# A helical minibinder against ribosomal protein uL10

The starting design is a 69-residue minibinder whose three helices sit against large ribosomal subunit protein uL10 from Nostoc sp. Every structure and change in binding described here is computed, not measured.

Target sequence: MGRTLENKKEIVADLKETLGESTLALVIEYQGLTVAEITDLRKRLRPSGTVCKVTKNTLMGIAIQDDEKWQPLSELLKGSSAFLLVKEDFSSAIKAYQEFQKVTKKTELRGGVMEGRLLKEPDVKALGDLPSKEQLMGQIAGAINALATKIAVGINEVPGGLARALQAVADKENGGDDSAA

Starting binder: SEDLERLYRAVQRLLVNYVVSPSVEEMERRTRELLREYRGVISPAAYEVLKAFARVLLRAHKKKMRALQ

Folding the sequences together gives this model.
């Protein structure tokens, strides 16, 4: 068809633009997802700002060939690929995909790329297990309050998971104290 | 509130560094670059919190790397 080359250029341009707005790219292997199933996946991904691109590996290869950040994707460009391009909310996106995979059992995670690094499935699962924004904001606010209290009373310890770990680092500066507040 | 939002994003990026860095050297490099990026962007108090998170995660990452050997 006389517009086949032009269509490929448009697809590549769209991929480059979307990758430029992305923090994480996941590559999933799929086998005959129905239109309804692809639509369901896209609906699940929409709240996180994640787009699902089903396109040829060669077109993605062209889109990333001069992009150092995304070049590691080249190692994942095989088989029947769908690309989940995550804007910022990657823990939500990963969880949405995992739930979709659990329900359909038609896809497998091949890997991903984040900040110029190839990710294997365990890395992606670990990213999905990171605290939500709400949880992390709570931990940060608690750490700020605990630090302010320590300064006021000269303390060096804070209970709680990450907060306790923060306290241990603060403790190296001088002396011990408790942070009950 | 803008200060807290920016600190959240910085800490999130530290957690990502912890998850994805394959070596102590890479974790240290990525963390150093991130701290440089946020110096002067958030309040001094928030920056101290960010540095505290960084120190904790660097120690945890070293322990993780030793366990993988």
């Amino acid at each position: 068809m006389g517009r086949t080359l032009e269509n490929k250029k448009e697809i590549v341009a769209d991929l480059k633009e979307t990758l430029g707005e992305s923090t994480l790219a996941l590559v999933i292997e799929y086998q005959g997802l129905t239109v309804a199933e692809i639509t369901d996946l896209r609906k699940r991904l929409r709240p996180s700002g994640t787009v699902c691109k089903v396109t040829k590996n060669t077109l993605m290869g062209i889109a990333i060939q001069d992009d150092e950040k995304w070049q590691p994707l080249s190692e994942l460009l095989k088989g029947s690929s769908a690309f989940l391009l995550v804007k910022e909310d990657f823990s939500s996106a990963i969880k949405a995909y995992q739930e979709f995979q659990k329900v359909t059992k038609k896809t497998e995670l091949r890997g991903g790329v984040m900040e110029g690094r190839l990710l294997k499935e365990p890395d992606v699962k670990a990213l999905g297990d990171l605290p939500s924004k709400e949880q992390l904001m709570g931990q940060i606010a608690g750490a700020i309050n605990a630090l302010a209290t320590k300064i006021a009373v000269g303390i060096n310890e804070v209970p709680g998971g990450l907060a306790r770990a923060l306290q241990a680092v603060a403790d190296k500066e001088n002396g011990g104290d408790d942070s009950a507040a | 509130s803008e200060d807290l939002e920016r600190l959240y994003r910085a800490v999130q990026r530290l957690l990502v560094n912890y998850v994805v860095s394959p070596s102590v050297e890479e974790m240290e490099r990525r963390t150093r670059e991130l701290l440089r990026e946020y110096r002067g962007v958030i309040s001094p108090a928030a920056y101290e919190v960010l540095k505290a998170f960084a120190r904790v995660l660097l120690r945890a990452h070293k322990k993780k790397m030793r366990a993988l050997q």

Binder helix 1 supplies most of the interface. Its L4, L7, Y8 and V11 cover a hydrophobic patch formed by target L136, M137, I140 and I144, while later turns reach target F90, M114 and L130. Helix 2 brings charged side chains near target R117, and helix 3 meets target I144 and L166. Each mutant is made from the parent, meaning the best design so far, and compared with it.

## The three helices against the target

R30F replaces a helix 2 arginine that lies near another positive charge, target R117. The mutant is predicted to bind about as well as the parent, which is retained. The pose shifts, and F30 only grazes target E115, suggesting that the repulsion costs little.

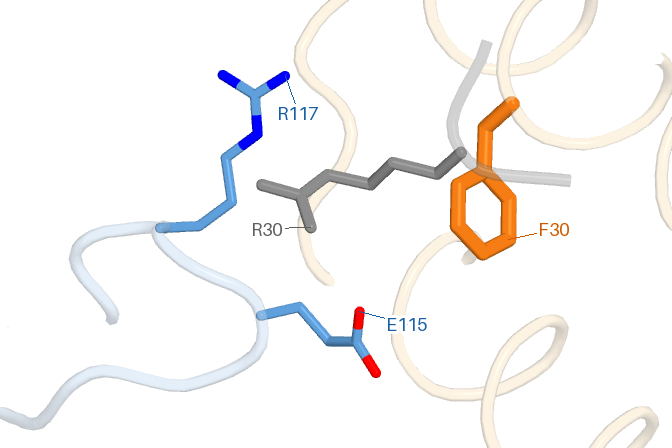
R30F beside target E115 and R117, with the old side chain gray, the new one orange and target residues blue. These views use one predicted model apiece and draw its polar contacts as dashes; the text follows the consensus of the predictions, so the two can differ.

F53L shrinks a helix 3 side chain that rests on target I140 and L166. Predicted affinity is essentially level, and F53 stays. Leucine keeps target L166 and trades I140 for L162, so one hydrophobic contact may compensate for another.

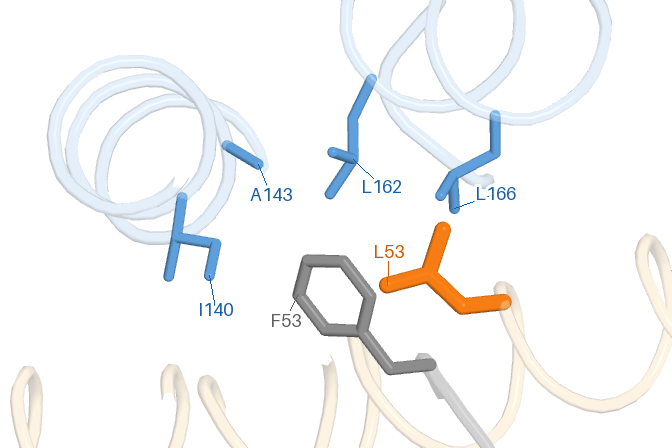
F53L with target I140, A143, L162 and L166.

Q12Y/V19I alters helix 1, where Q12 touches target F90 and V19 meets target A126, L127 and L130. The pair is predicted to be strongly affinity-lowering and is dropped. No reliable pose emerges. Both side chains grow, so crowding is plausible, but neither can be blamed alone.

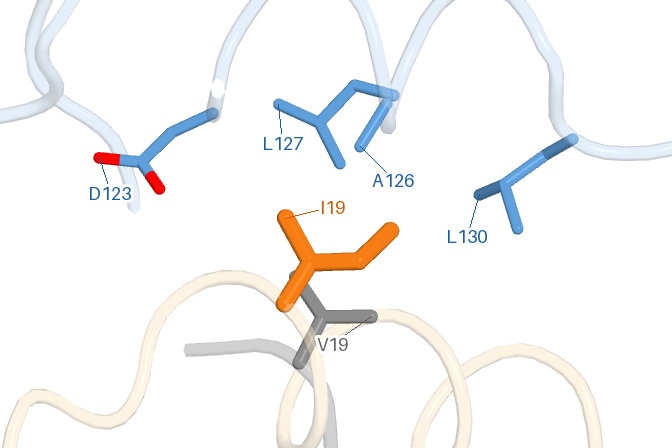
V19I with target D123, A126, L127 and L130.

R30K puts lysine in place of the arginine near target R117. This binder is expected to hold about as well as the parent, so R30 remains. Lysine leaves a like charge beside R117, which probably explains the similarity.

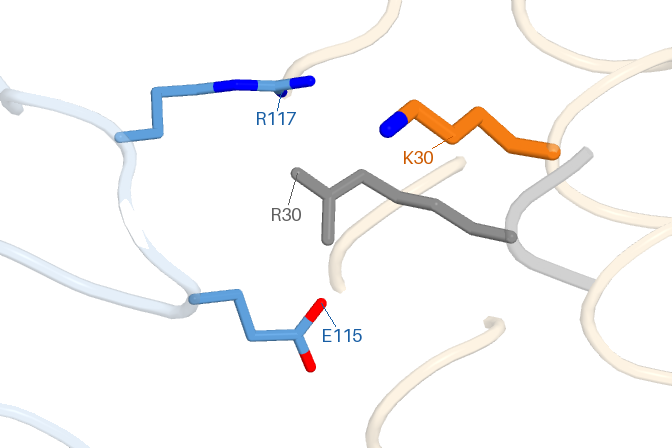
R30K beside target E115 and R117.

L15P changes a helix 1 leucine lying against target L130 and L136. The result is a large predicted loss, and the parent stands. The complex cannot be modelled with confidence. Proline lacks the backbone NH needed for helical hydrogen bonding, so it likely distorts the helix as well as removing leucine's packing.

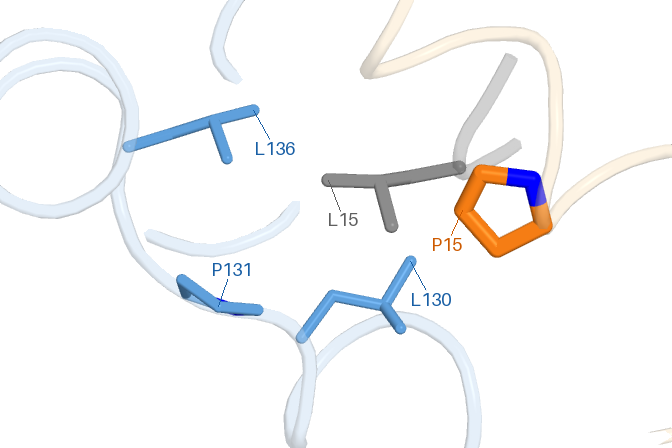
L15P with target L130, P131 and L136.

## Helix 1 over target F90, M137 and I140

L7T puts a smaller, more polar residue where leucine contacts target I140 and I144. It is predicted to be strongly affinity-enhancing, and this mutant becomes the parent. T7 keeps only I140, but the binder shifts: its L4 gains target I140 and A141, its A46 reaches target I144, and its V19 leaves target L130. The shorter side chain may let its neighbors settle more closely against the target helix.

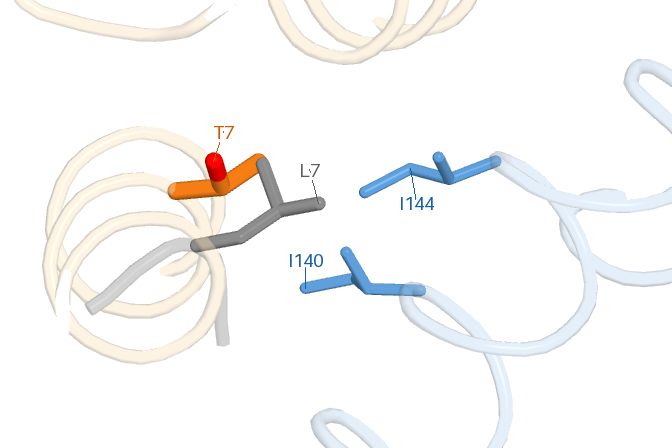
L7T with target I140 and I144.

Y8L removes a ring that now touches target E88, K133, L136 and M137. The mutant is predicted to bind far worse than the parent and is discarded. With no dependable pose to inspect, one can only infer that leucine fails to cover the surface that tyrosine spans.

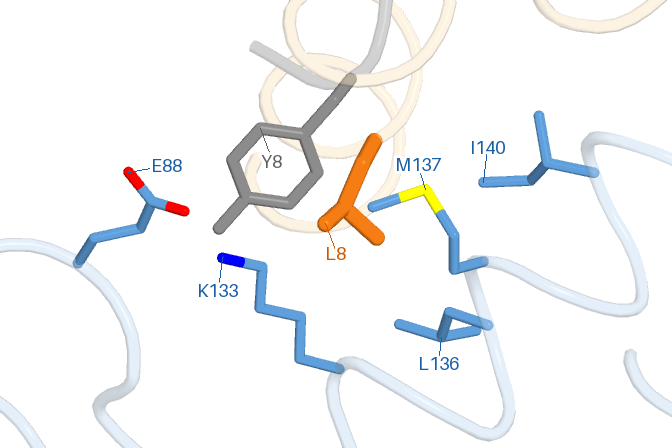
Y8L with target E88, K133, L136, M137 and I140.

V16I adds a carbon to a valine touching target F90, M114 and E115. Computed affinity is about unchanged, and V16 is kept. In a shifted pose, isoleucine loses E115 but retains F90 and M114, presumably the more important partners.

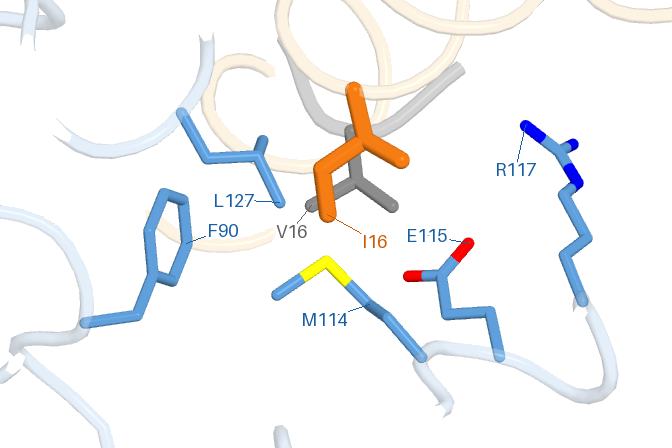
V16I with target F90, M114 and E115.

Q12Y/E48Y introduces two tyrosines. Q12 lies against target F90 and hydrogen-bonds to the backbone of target E88, while E48 in helix 3 has no stable partner. The pair is modelled as affinity-lowering and is set aside. The pose moves: Y12 keeps F90 and hydrogen-bonds to target S91, and Y48 meets target L147. Binder positions 8 and 12 both lose target E88, which may outweigh these gains. Both mutants containing Q12Y fare poorly, though neither isolates it.

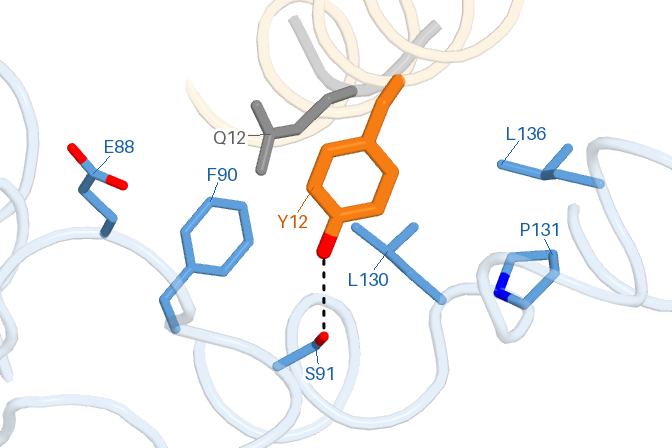
Q12Y with target E88, F90 and S91.

## Around target R117, L166 and M137

R30F is now made in the L7T parent, where R30 still lies near target R117. The mutant is predicted to stick about as well as the parent and is not adopted. F30 finds no lasting contact. Given the similar result with lysine, this position appears to contribute little.

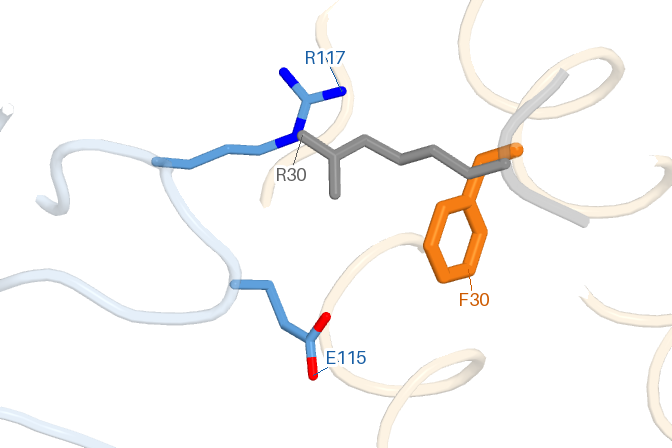
R30F with target E115 and R117.

Y18F/L57I removes a hydroxyl in helix 1 and moves a side-chain branch in helix 3; neither original residue touches the target consistently. Predicted affinity rises, and both substitutions enter the parent. In the adjusted pose, F18 meets target L166 and V169, I57 also reaches L166, and binder V19 gains target A126. Covering this nonpolar surface plausibly outweighs contacts lost at target E88, E115 and R117, but the credit cannot be divided between the substitutions.

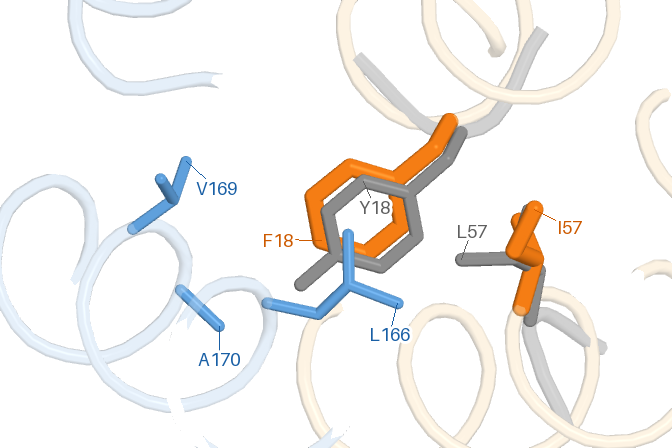
Y18F/L57I with target L166, V169 and A170, the old binder laid onto the new pose.

Y8I replaces the tyrosine resting on target K133, L136 and M137. It is predicted to be affinity-lowering, so Y8 stays. Isoleucine keeps M137 and gains target I140 but gives up K133 and L136, and binder L4 loses M137. Leucine and isoleucine both fall short here, suggesting that the ring's reach, and perhaps its hydroxyl, matters beyond hydrophobicity.

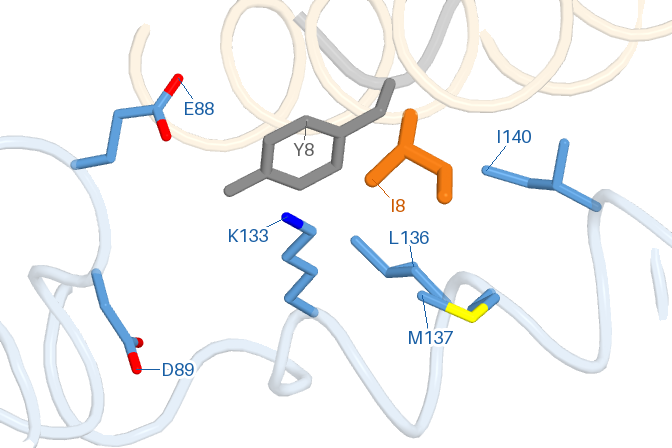
Y8I with target K133, L136, M137 and I140.

E33R reverses the charge of a helix 2 residue with no regular target partner. The mutant is expected to bind much as the parent does and is not carried forward. R33 also stays clear of the target, which likely explains the tolerance, although binder A46 picks up target I144.

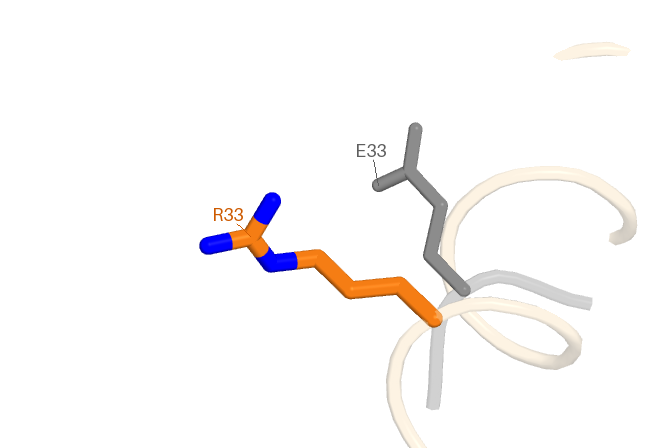
E33R, with no target residue near enough to be drawn.

## The binding faces of helices 1 and 3

V11G/K64E removes a helix 1 side chain touching target I140, and reverses the charge of a helix 3 lysine that contacts target A170 and forms a salt bridge with target E173. Predicted affinity falls sharply, and the parent is retained. The binder shifts, G11 only brushes target L136, and E64 has no persistent partner. Lost packing, glycine's flexibility and the broken salt bridge could each contribute.

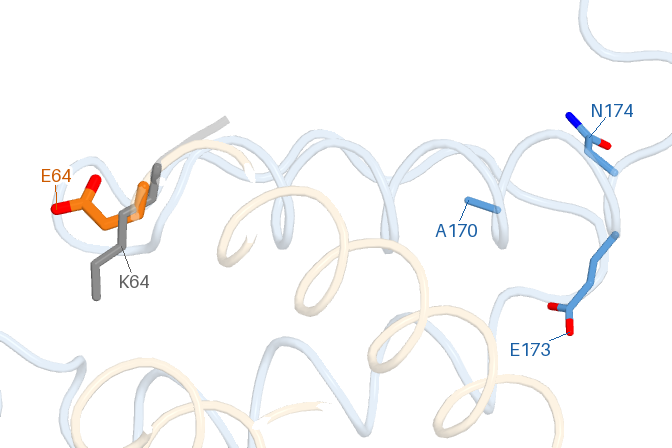
K64E with target A170, E173 and N174.

V49E places a charge where helix 3 meets target A143 and I144. It is computed to be strongly affinity-lowering and is rejected. In a shifted pose, E49 still touches I144 and hydrogen-bonds to its backbone, while binder F53 loses target I140. That bond probably cannot repay the cost of stripping water from a carboxylate on a nonpolar surface.

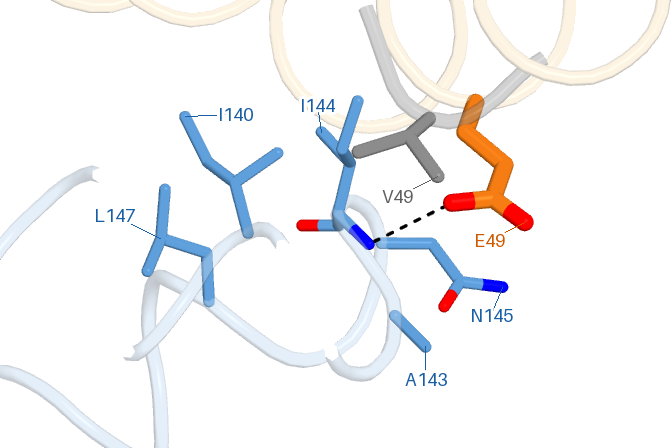
V49E with target I140, A143, I144 and L147.

A52L/V56L enlarges two helix 3 residues: A52 skims target E157 and V158, and V56 contacts target V158 and A163. This binder is predicted to hold about as well as the parent, which stays. L52 reaches target I155, while L56 keeps only V158, so gains and losses may cancel.

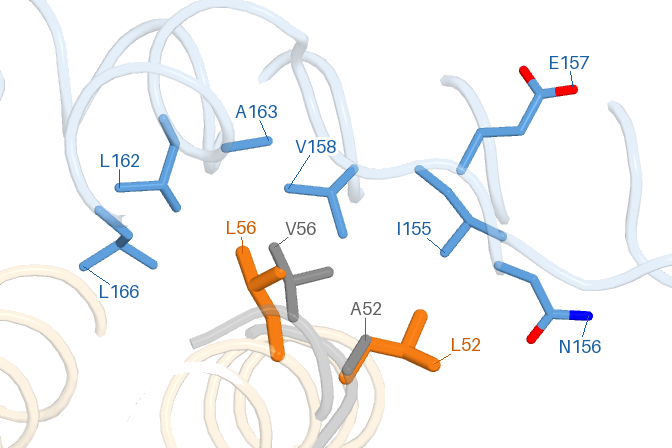
A52L/V56L with target I155, E157, V158 and A163.

V20L lengthens a residue at the end of helix 1 that leans on target R117. The result is a predicted gain in affinity, and the substitution is kept. L20 makes a backbone hydrogen bond to R117 and lies against target L119 and D123. Binder L15 also gains target L166, and binder V19 gains target L130. Leucine's extra reach seems to seat this end of the helix more fully.

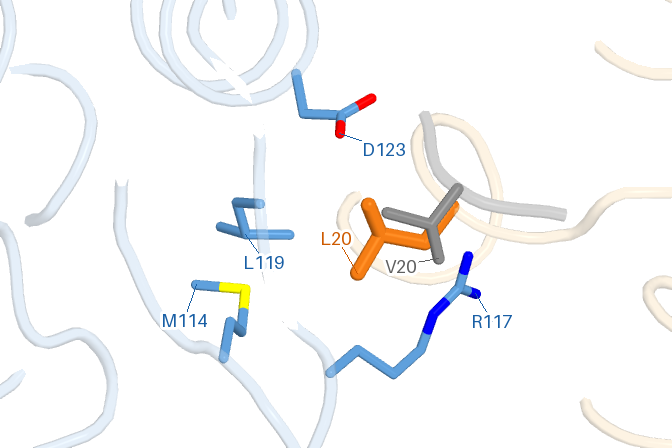
V20L with target M114, R117, L119 and D123.

## The whole interface

The best design overall carries L7T/Y18F/V20L/L57I. It is predicted to bind far better than the starting design, and its interface is modelled with confidence.

Final binder: SEDLERTYRAVQRLLVNFVLSPSVEEMERRTRELLREYRGVISPAAYEVLKAFARVILRAHKKKMRALQ

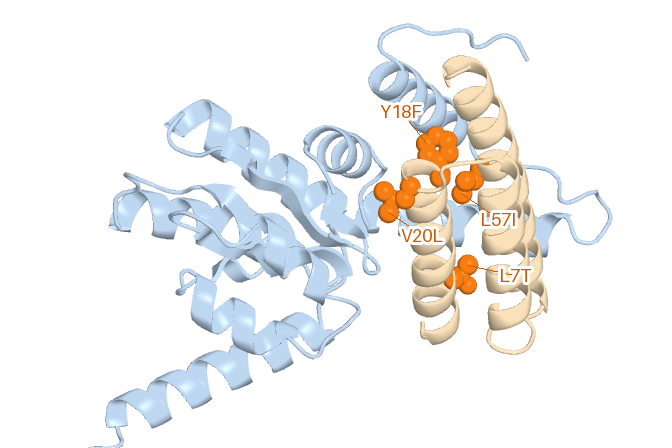
The final complex, with the target pale blue, the binder pale orange and side chains that differ from the start as orange spheres.

The predictions favor a largely hydrophobic face built from binder helices 1 and 3. Along helix 1, they prefer a small threonine at position 7 against target I140, tyrosine at 8 across target K133, L136 and M137, leucine at 15 on target L130 and L136, and leucine at 20 reaching target L119. Binder F18 and I57, favored as a pair, cover target L166, and nonpolar V49 suits target A143 and I144.

Binder V11, Q12, V19 and K64 are worth keeping, although the evidence comes only from paired substitutions. Positions 16, 30, 33, 52, 53 and 56 tolerate the changes tried, without predicted benefit. The predictions argue against proline within helix 1, aliphatic replacements for Y8, and a negative charge at position 49.